Target: holo-[acyl-carrier-protein] synthase from Agaricomycetes.

Target sequence: MLPLLMMRHRRIPRAKWKDCSNNQGKHWIEQSEEDIPPEKFNHSMIGYHLAISNSLCGMAMTQGERQKVTNIGLGIVQYTVEPRAQFIRSFTLSAHVAAQLTALELRSLENQSEGVMLRRLSILLALKDSYIRAIGQPIGFDYARLEFDVSSSQASGDGTPLTGWEFRVFTANLGVARGAQLVQEQYECVCAFYRGPSGETKFVWHQTPRELESWVQFINIDQMIKVIPKLTA

Starting minibinder sequence: RPRPRLPVAPFDDDVFVFFFRDDDDEDALELFLDLLRRRGGGDLREEFERLRDAFRDEDADDEEIARALVNFLAAFGFVDDDN

Modelled complex:
């Protein structure tokens, strides 16, 4: 299936590079310690995380030390579609959704228009997804252990601040062919990663495509097919 | 006609996100992956660093950025792991 091809892990392509994993299902790529000096090895690992949501497949990547490269994740939550608009309020306040949120997070949804409720819920779920995926093993993790106070830019897990973590929050828009029509899909996206053992939790809210150009790229496969044969190595 | 790039945000510049649309012709995806595989990849770390440098280079044109991206994707190798 196409999504599985895009989500497949890289095979070990060369003897000196290997795709590593841990018991939490995190993947990173490293060169054998025998092949490089220890100081260079400690800064040369490449961490990555693959995520898919509906029509959008994403890969977050970083380079650095083990703690950084094993703690990167991407949350992708589609904003626009399910459930139907007439049921947004009841879905948002449903028992299923409420079990994933803390009391503070639920209060942030109260007394808002249906559009604002859905957007805030999507951001909260993307924040939680990004962190859970960053630390590994998202299956069975209790989302209510995480609390994101968006208005104060604070985050905690099990009552303890997420010191050293950064969350980059942005919107992705995608035009998708559905039969004869072009449908616009909107996603709330969060890249979560660990910067190191010190520093306050950091939130970065990217509002414009220009703010994303240095670190977020949309790859148009049809255009790449046309361009690749024309590119010299 | 170089475009000004934003100054690097006050964040770690070693974090990147790539998006693909999963809504298209399976034949197009297979062709894309085959073109990447036939091109072959260099050292993944070196290609990651080249891609990073290309995105930050104010003087890089669209072709330089595309080459860095394609070379990186080829080095990454989106292939079936049970081959």
């Amino acid at each position: 299936m196409l999504p599985l091809l895009m989500m497949r892990h890289r095979r070990i392509p060369r003897a000196k590079w290997k795709d590593c994993s841990n018991n939490q299902g995190k993947h990173w790529i490293e060169q054998s310690e025998e092949d490089i000096p220890p100081e260079k090895f400690n800064h040369s690992m490449i961490g990555y995380h693959l995520a898919i949501s509906n029509s959008l497949c994403g890969m977050a990547m970083t380079q650095g030390e083990r703690q950084k490269v094993t703690n990167i994740g991407l949350g992708i939550v589609q904003y626009t579609v399910e459930p139907r608009a007439q049921f947004i309020r009841s879905f948002t306040l449903s028992a299923h959704v409420a079990a994933q949120l803390t009391a503070l997070e639920l209060r942030s949804l109260e007394n808002q228009s249906e559009g604002v409720m859905l957007r805030r819920l999507s951001i909260l779920l993307a924040l939680k997804d990004s962190y859970i995926r960053a630390i590994g093993q998202p299956i069975g993790f209790d989302y209510a252990r995480l609390e994101f106070d968006v208005s104060s830019s604070q985050a905690s897990g099990d009552g303890t601040p997420l010191t050293g973590w950064e969350f980059r929050v942005f919107t992705a828009n995608l035009g998708v062919a559905r039969g004869a029509q072009l449908v616009q899909e909107q996603y709330e996206c969060v890249c979560a990663f660990y910067r190191g053992p010190s520093g306050e939790t950091k939130f970065v809210w990217h509002q414009t495509p220009r703010e994303l150009e240095s670190w977020v790229q949309f790859i148009n496969i049809d255009q790449m097919i046309k361009v690749i044969p024309k590119l010299t190595a | 006609r170089p475009r000004p790039r934003l100054p690097v945000a006050p964040f770690d510049d070693d974090v990147f996100v790539f998006f693909f649309r999963d809504d298209d012709d399976e034949d197009a995806l297979e062709l894309f992956l085959d073109l990447l595989r036939r091109r072959g990849g260099g050292d993944l770390r070196e290609e990651f660093e080249r891609l990073r440098d290309a995105f930050r280079d104010e003087d890089a044109d669209d072709e330089e950025i595309a080459r860095a991206l394609v070379n990186f994707l080829a080095a990454f190798g989106f292939v079936d792991d049970d081959n």

All structures and binding effects described here are computed predictions, not experimental measurements.

## Round 1

Once phenylalanine 19 is changed to isoleucine and leucine 35 to arginine, the binder is predicted to grip far more loosely than the baseline, here the starting design. On the binder's strand, Ile19 keeps its backbone hydrogen bonds but loses the ring's contacts with target Gly58, Ile76, Cys189 and Val216, suggesting an underfilled hydrophobic pocket. Helical Arg35 trades target Ile225 for Thr232, and the pose shifts.

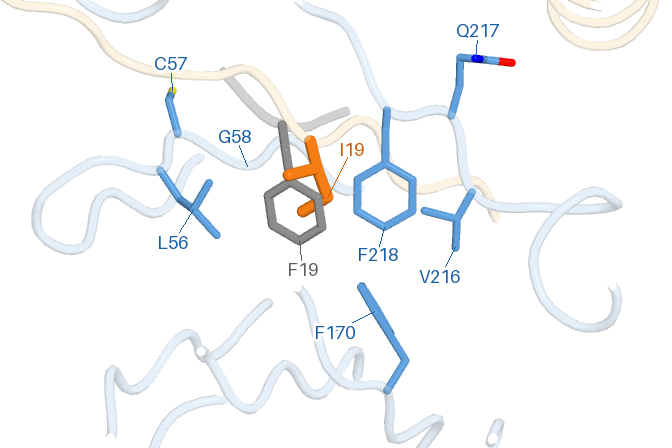
Phenylalanine 19 to isoleucine near target Leu56, Phe170 and Phe218, with the old side chain gray, the new one orange and target residues blue. Only one of the repeated predictions is pictured each time, with dashes for its possible hydrogen bonds; only those that persist from model to model count as bonds in the text.

## Round 2

Carrying phenylalanine 16 to valine and asparagine 83 to glutamine, the binder is greatly impaired in predicted binding. In the baseline, strand residue Phe16 rests against target Trp215, while terminal Asn83 has no stable contact. The variant cannot be placed reliably, so the cause is unclear.

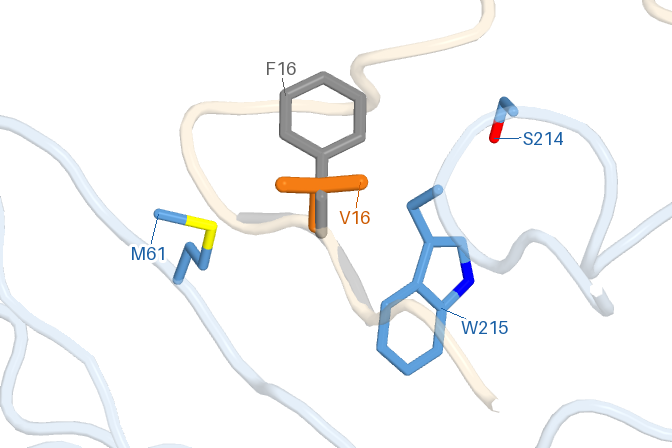
Phenylalanine 16 to valine near target Met61, Ser214 and Trp215.

## Round 3

Changing arginine 45 to glutamate and phenylalanine 76 to arginine is likely a large setback. Both helical positions disengage as the pose shifts. Glu45 removes a like-charge pairing with target Lys40 but gives up packing on Trp17 and Ser44. Charged Arg76 probably suits the target's nonpolar Tyr48, Met59 and Met61 patch less well than the ring.

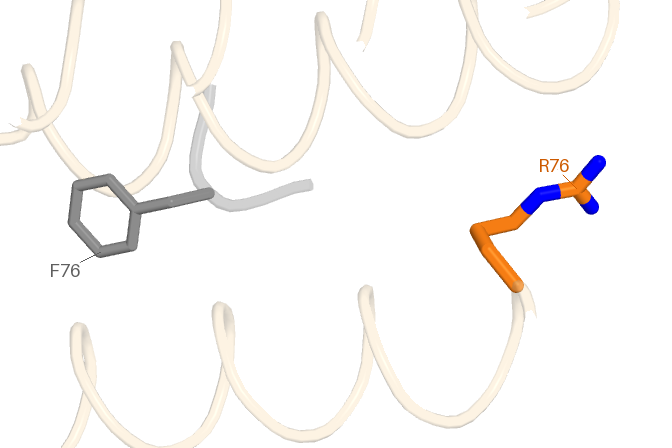
Phenylalanine 76 to arginine, with the old binder overlaid on the new pose and no target residue close enough to draw.

## Round 4

The substitution set leucine 33 to asparagine and arginine 45 to proline is predicted to underperform the baseline by a wide margin. Position 33 has no steady contact in either form. Pro45 meets target Gln31 instead of Trp17 and Ser44 in a shifted pose. Lacking an amide hydrogen, proline may also disturb the binder's second helix.

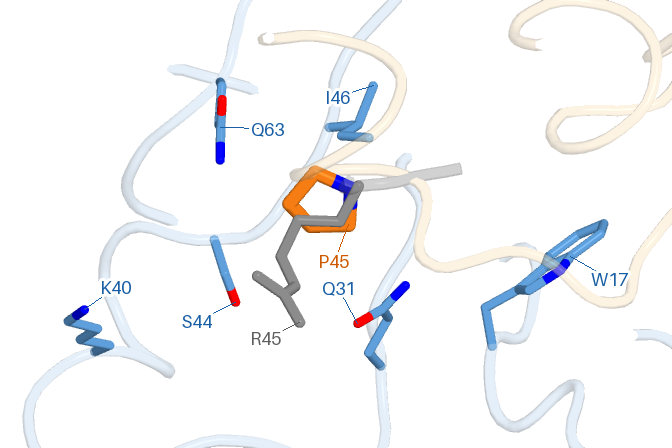
Arginine 45 to proline near target Trp17, Gln31 and Ser44.

## Round 5

The variant with aspartate 22 to leucine and phenylalanine 55 to tyrosine is expected to bind much worse. Loop residue Leu22 keeps its backbone bond to target Ser55 but moves its packing from Pro3 and Ser55 to Ile52 and Cys57. Tyr55 still touches target Gln217. The pose shifts, but these contacts do not clearly explain the loss.

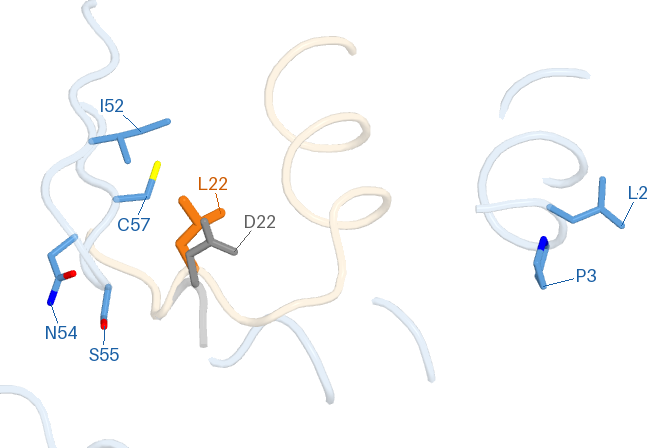
Aspartate 22 to leucine near target Pro3, Ile52, Ser55 and Cys57.

## Round 6

For leucine 31 to phenylalanine, arginine 45 to methionine and arginine 67 to lysine, the prediction is severely impaired binding. In the altered pose, these helical positions lose, respectively, packing on target Ile225, packing on Trp17 and Ser44, and hydrogen bonding to Thr232. Their individual effects cannot be separated.

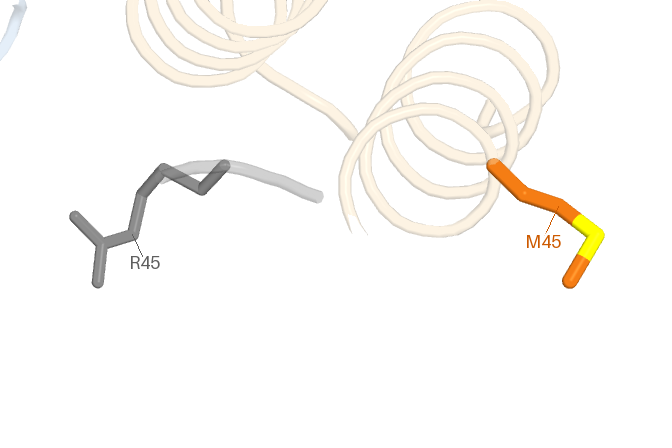
Arginine 45 to methionine, with the old binder overlaid on the new pose and no target residue within drawing range.

## Round 7

Once arginine 5 becomes glutamine and phenylalanine 78 becomes isoleucine, the modelled grip is looser than the baseline's. Loop position 5 makes no lasting contact either way. Phe78, in the binder's third helix, lies against target Met6 and Met59, which the shorter isoleucine apparently fails to reach.

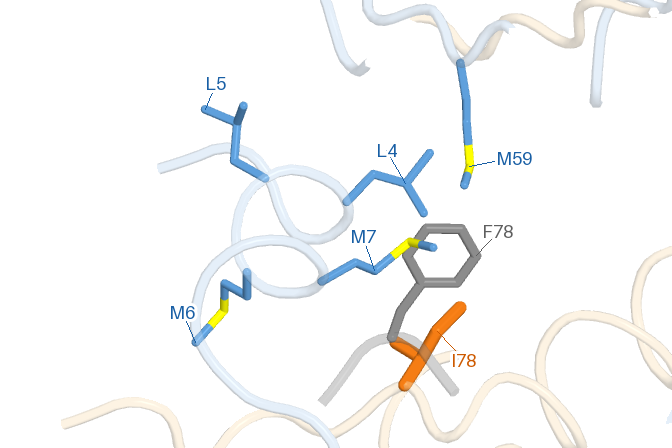
Phenylalanine 78 to isoleucine near target Met6, Met7 and Met59.

## Round 8

Carrying phenylalanine 32 to isoleucine and arginine 45 to glutamine, the binder is far weaker in predicted binding. From the binder's first helix, Phe32 covers the target's helical Ile221, Met224, Ile225 and Ile228. Ile32 holds none of this greasy surface, Gln45 also disengages, and the pose changes. A new salt bridge from binder Asp12 to target Arg195 evidently does not compensate.

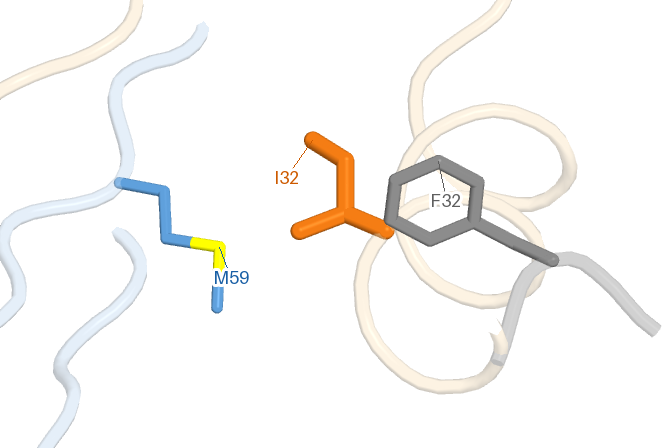
Phenylalanine 32 to isoleucine near target Met59, with the old binder overlaid on the new pose.

## Round 9

Changing phenylalanine 20 to isoleucine, arginine 21 to isoleucine and glycine 40 to lysine is likely an improvement, and this variant becomes the baseline. Ile20 keeps its backbone bond to target Cys57 and exchanges packing on Met6 and Ile219 for Ile221 and Met224. Ile21 gives up target Leu174 and Gly175, instead touching Asn220 and pairing backbones with Ile219. Loop residue Lys40 has no steady partner. Beta-branched side chains favor strands and may reinforce this pairing, although no substitution is tested alone.

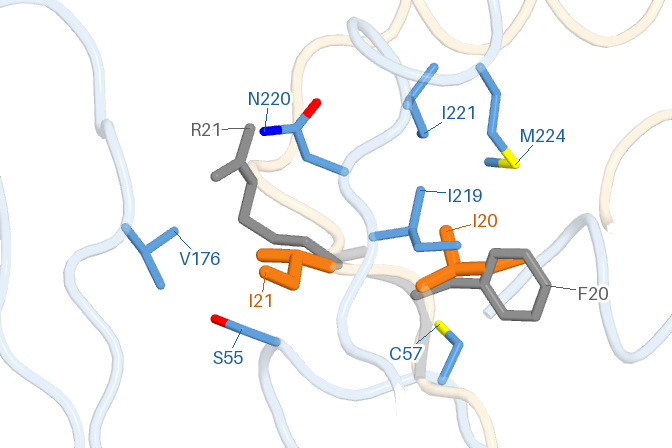
Phenylalanine 20 and arginine 21 to isoleucine near target Cys57, Ile219, Asn220, Ile221 and Met224.

## Round 10

The set leucine 69 to phenylalanine and phenylalanine 78 to isoleucine is computed to underperform the new baseline. Both third-helix positions keep their target partners, Ile219 and Met224 for position 69 and Met6 for position 78. Binder Phe18 swaps target Met59 for Gln217. The contacts explain little, though Ile78 also accompanies the decline in round 7.

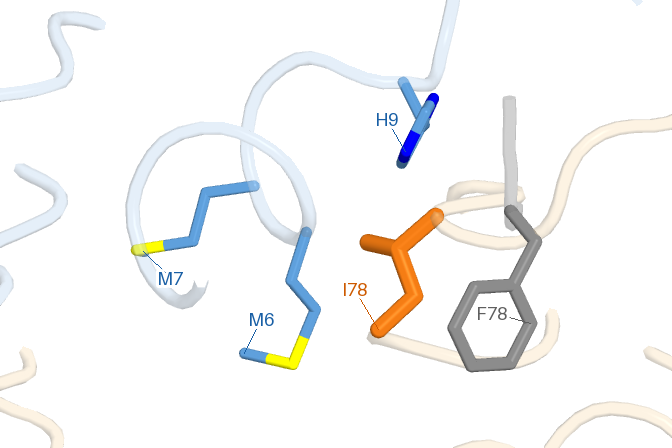
Phenylalanine 78 to isoleucine near target Met6, Met7 and His9.

## Round 11

The variant with phenylalanine 18 to tryptophan, leucine 44 to serine and glycine 77 to glutamate is predicted to bind far worse. No dependable pose emerges. In the baseline, Phe18 packs against target Met59 and Met61, Leu44 against Trp17 and Ile29, and Gly77 grazes Met7 and Arg10. Crowding at 18 or 77 and lost hydrophobic packing at 44 are possible causes.

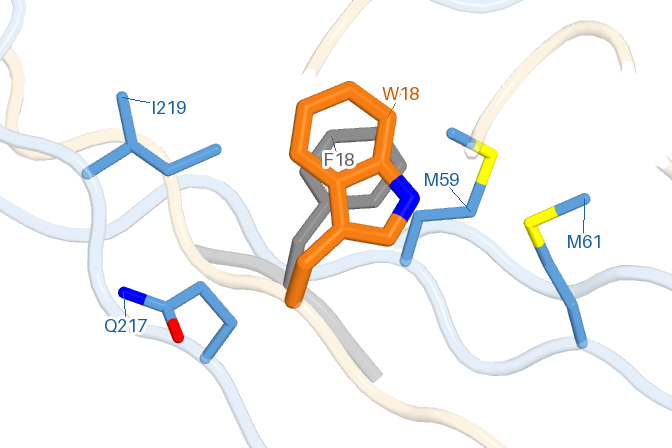
Phenylalanine 18 to tryptophan near target Met59, Met61, Gln217 and Ile219.

## Round 12

For leucine 35 to arginine and glycine 41 to proline, the prediction is improved binding, and both are carried forward. Arg35 stays against target Ile228 but loses Leu231, while binder Arg39 gains Ile228. Pro41 only brushes target Arg14 and might stiffen its own loop. Arg35 is therefore tolerated here, which points toward Ile19 as the liability in round 1, though the backgrounds differ.

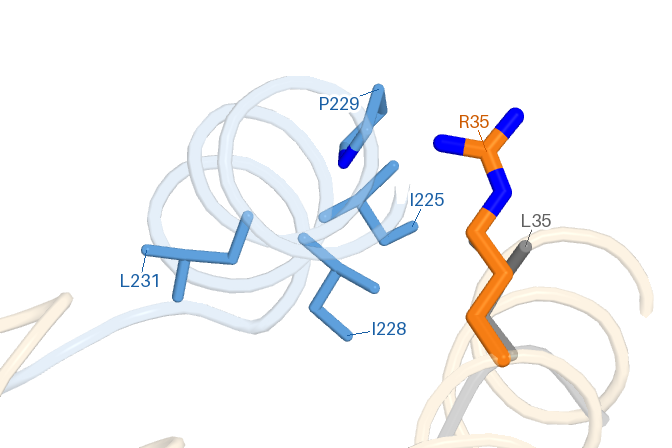
Leucine 35 to arginine near target Ile225, Ile228 and Leu231.

## Round 13

Once phenylalanine 18 becomes valine, phenylalanine 19 isoleucine and leucine 29 isoleucine, the binder is expected to hold the target more loosely. Backbone pairing survives at 18 and 19, but Val18 loses packing on target Met59, and Ile19 retains only Leu56 and Phe218. Helical Ile29 scarcely reaches target Leu2 and Ile221. Strand preference apparently cannot replace aromatic bulk here.

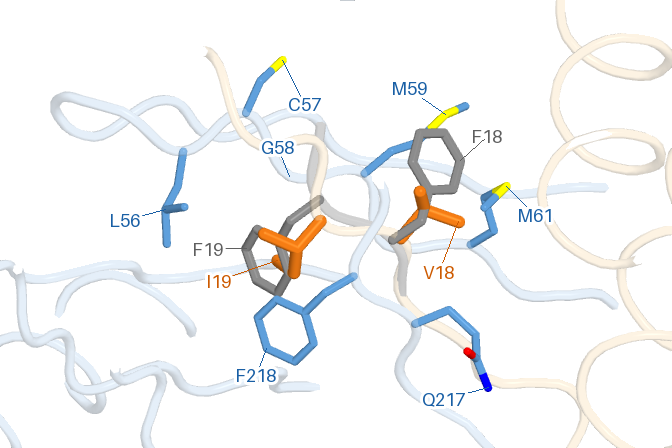
Phenylalanine 19 to isoleucine and phenylalanine 18 to valine near target Leu56, Met59, Met61 and Phe218.

## Round 14

Carrying phenylalanine 18 to valine, aspartate 22 to serine and leucine 29 to isoleucine, the binder is heavily impaired in computed binding. Its placement is uncertain. Val18 and Ile29 still permit a pose in round 13, which casts some suspicion on replacing Asp22, whose backbone bonds to target Ser55 and Arg178.

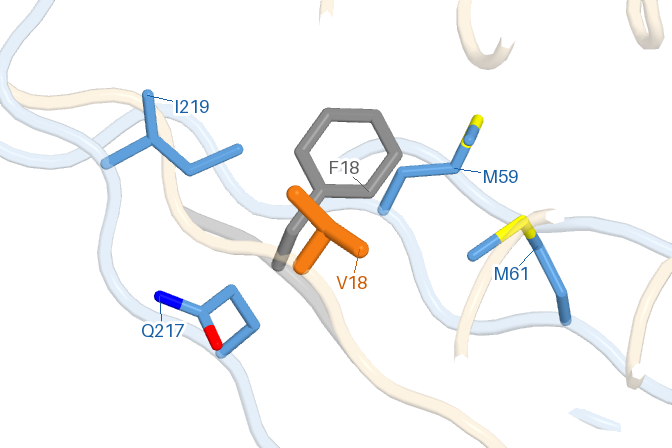
Phenylalanine 18 to valine near target Met59, Met61, Gln217 and Ile219.

## Round 15

Changing isoleucine 21 to aspartate, asparagine 71 to aspartate and asparagine 83 to isoleucine is likely a major setback. The complex cannot be modelled with confidence. Of the original residues, only Ile21 steadily engages the target, at Leu174, Ile219 and Asn220. Aspartate, charged and a poor strand former, plausibly fits badly there.

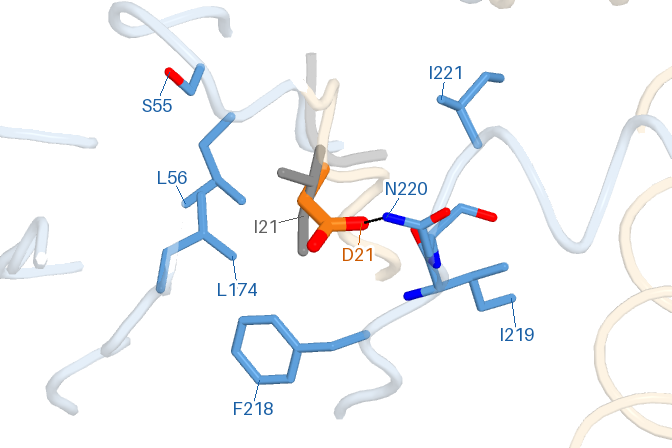
Isoleucine 21 to aspartate near target Leu174, Ile219 and Asn220.

## Round 16

The set phenylalanine 16 to valine and asparagine 83 to glutamine is predicted to outperform the baseline and is retained. Val16 loses target Trp215 but keeps its packing and backbone bond with Met61, while Gln83 has no stable contact. Elsewhere, binder Val17 gains target Val216, and binder Ile20 gains Leu4 and Ile221. The same pair fares far worse in round 2, so its effect appears to depend on the intervening substitutions.

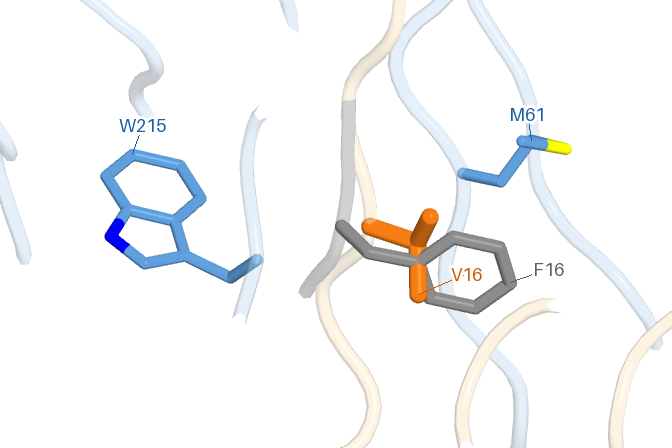
Phenylalanine 16 to valine near target Met61 and Trp215.

## Final design

The best design combines the substitutions from rounds 9, 12 and 16. It has a confidently modelled interface and is predicted to bind far better than the starting design.

Final sequence: RPRPRLPVAPFDDDVVVFFIIDDDDEDALELFLDRLRRRKPGDLREEFERLRDAFRDEDADDEEIARALVNFLAAFGFVDDDQ

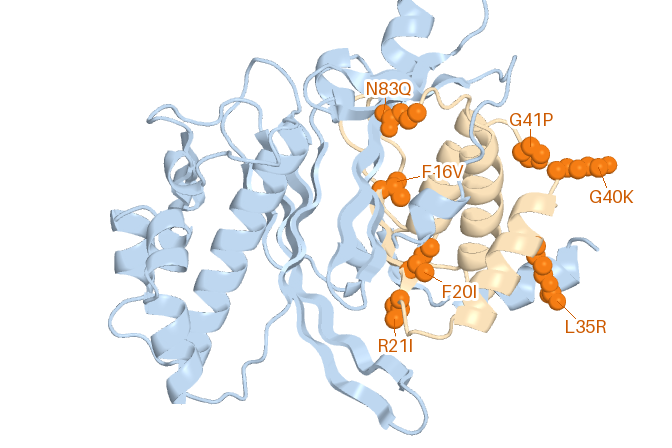
The final complex, with the target pale blue, the binder pale orange and side chains that differ from the start as orange spheres.

## What the predictions favor

The predictions favor a hydrophobic binder strand, residues 16 to 21, whose backbone pairs with target Cys57, Met59 and Met61 on one side and Trp215, Gln217 and Ile219 on the other. Phenylalanine is preferred at 18, against the target methionines, and at 19, in the pocket lined by Leu56, Leu74, Ile76, Phe170 and Phe218. Beta-branched residues suit 17, 20 and 21, and suit 16 in the later background.

Around the strand, the favored binder keeps Phe32 against the target helix spanning Ile221 to Ile228, Phe76 against target Tyr48 and Met59, and Leu44 and Arg45 against target Trp17. It also retains Asp22 and Phe78, and accommodates arginine at 35 and proline at 41.

The predictions disfavor shrinking the aromatics at 18, 19, 32 and 78, enlarging 18, introducing an acid at 21 or a charge at 76, and replacing Asp22 or Arg45. Because every round combines substitutions, these preferences are inferences and may change with the surrounding sequence.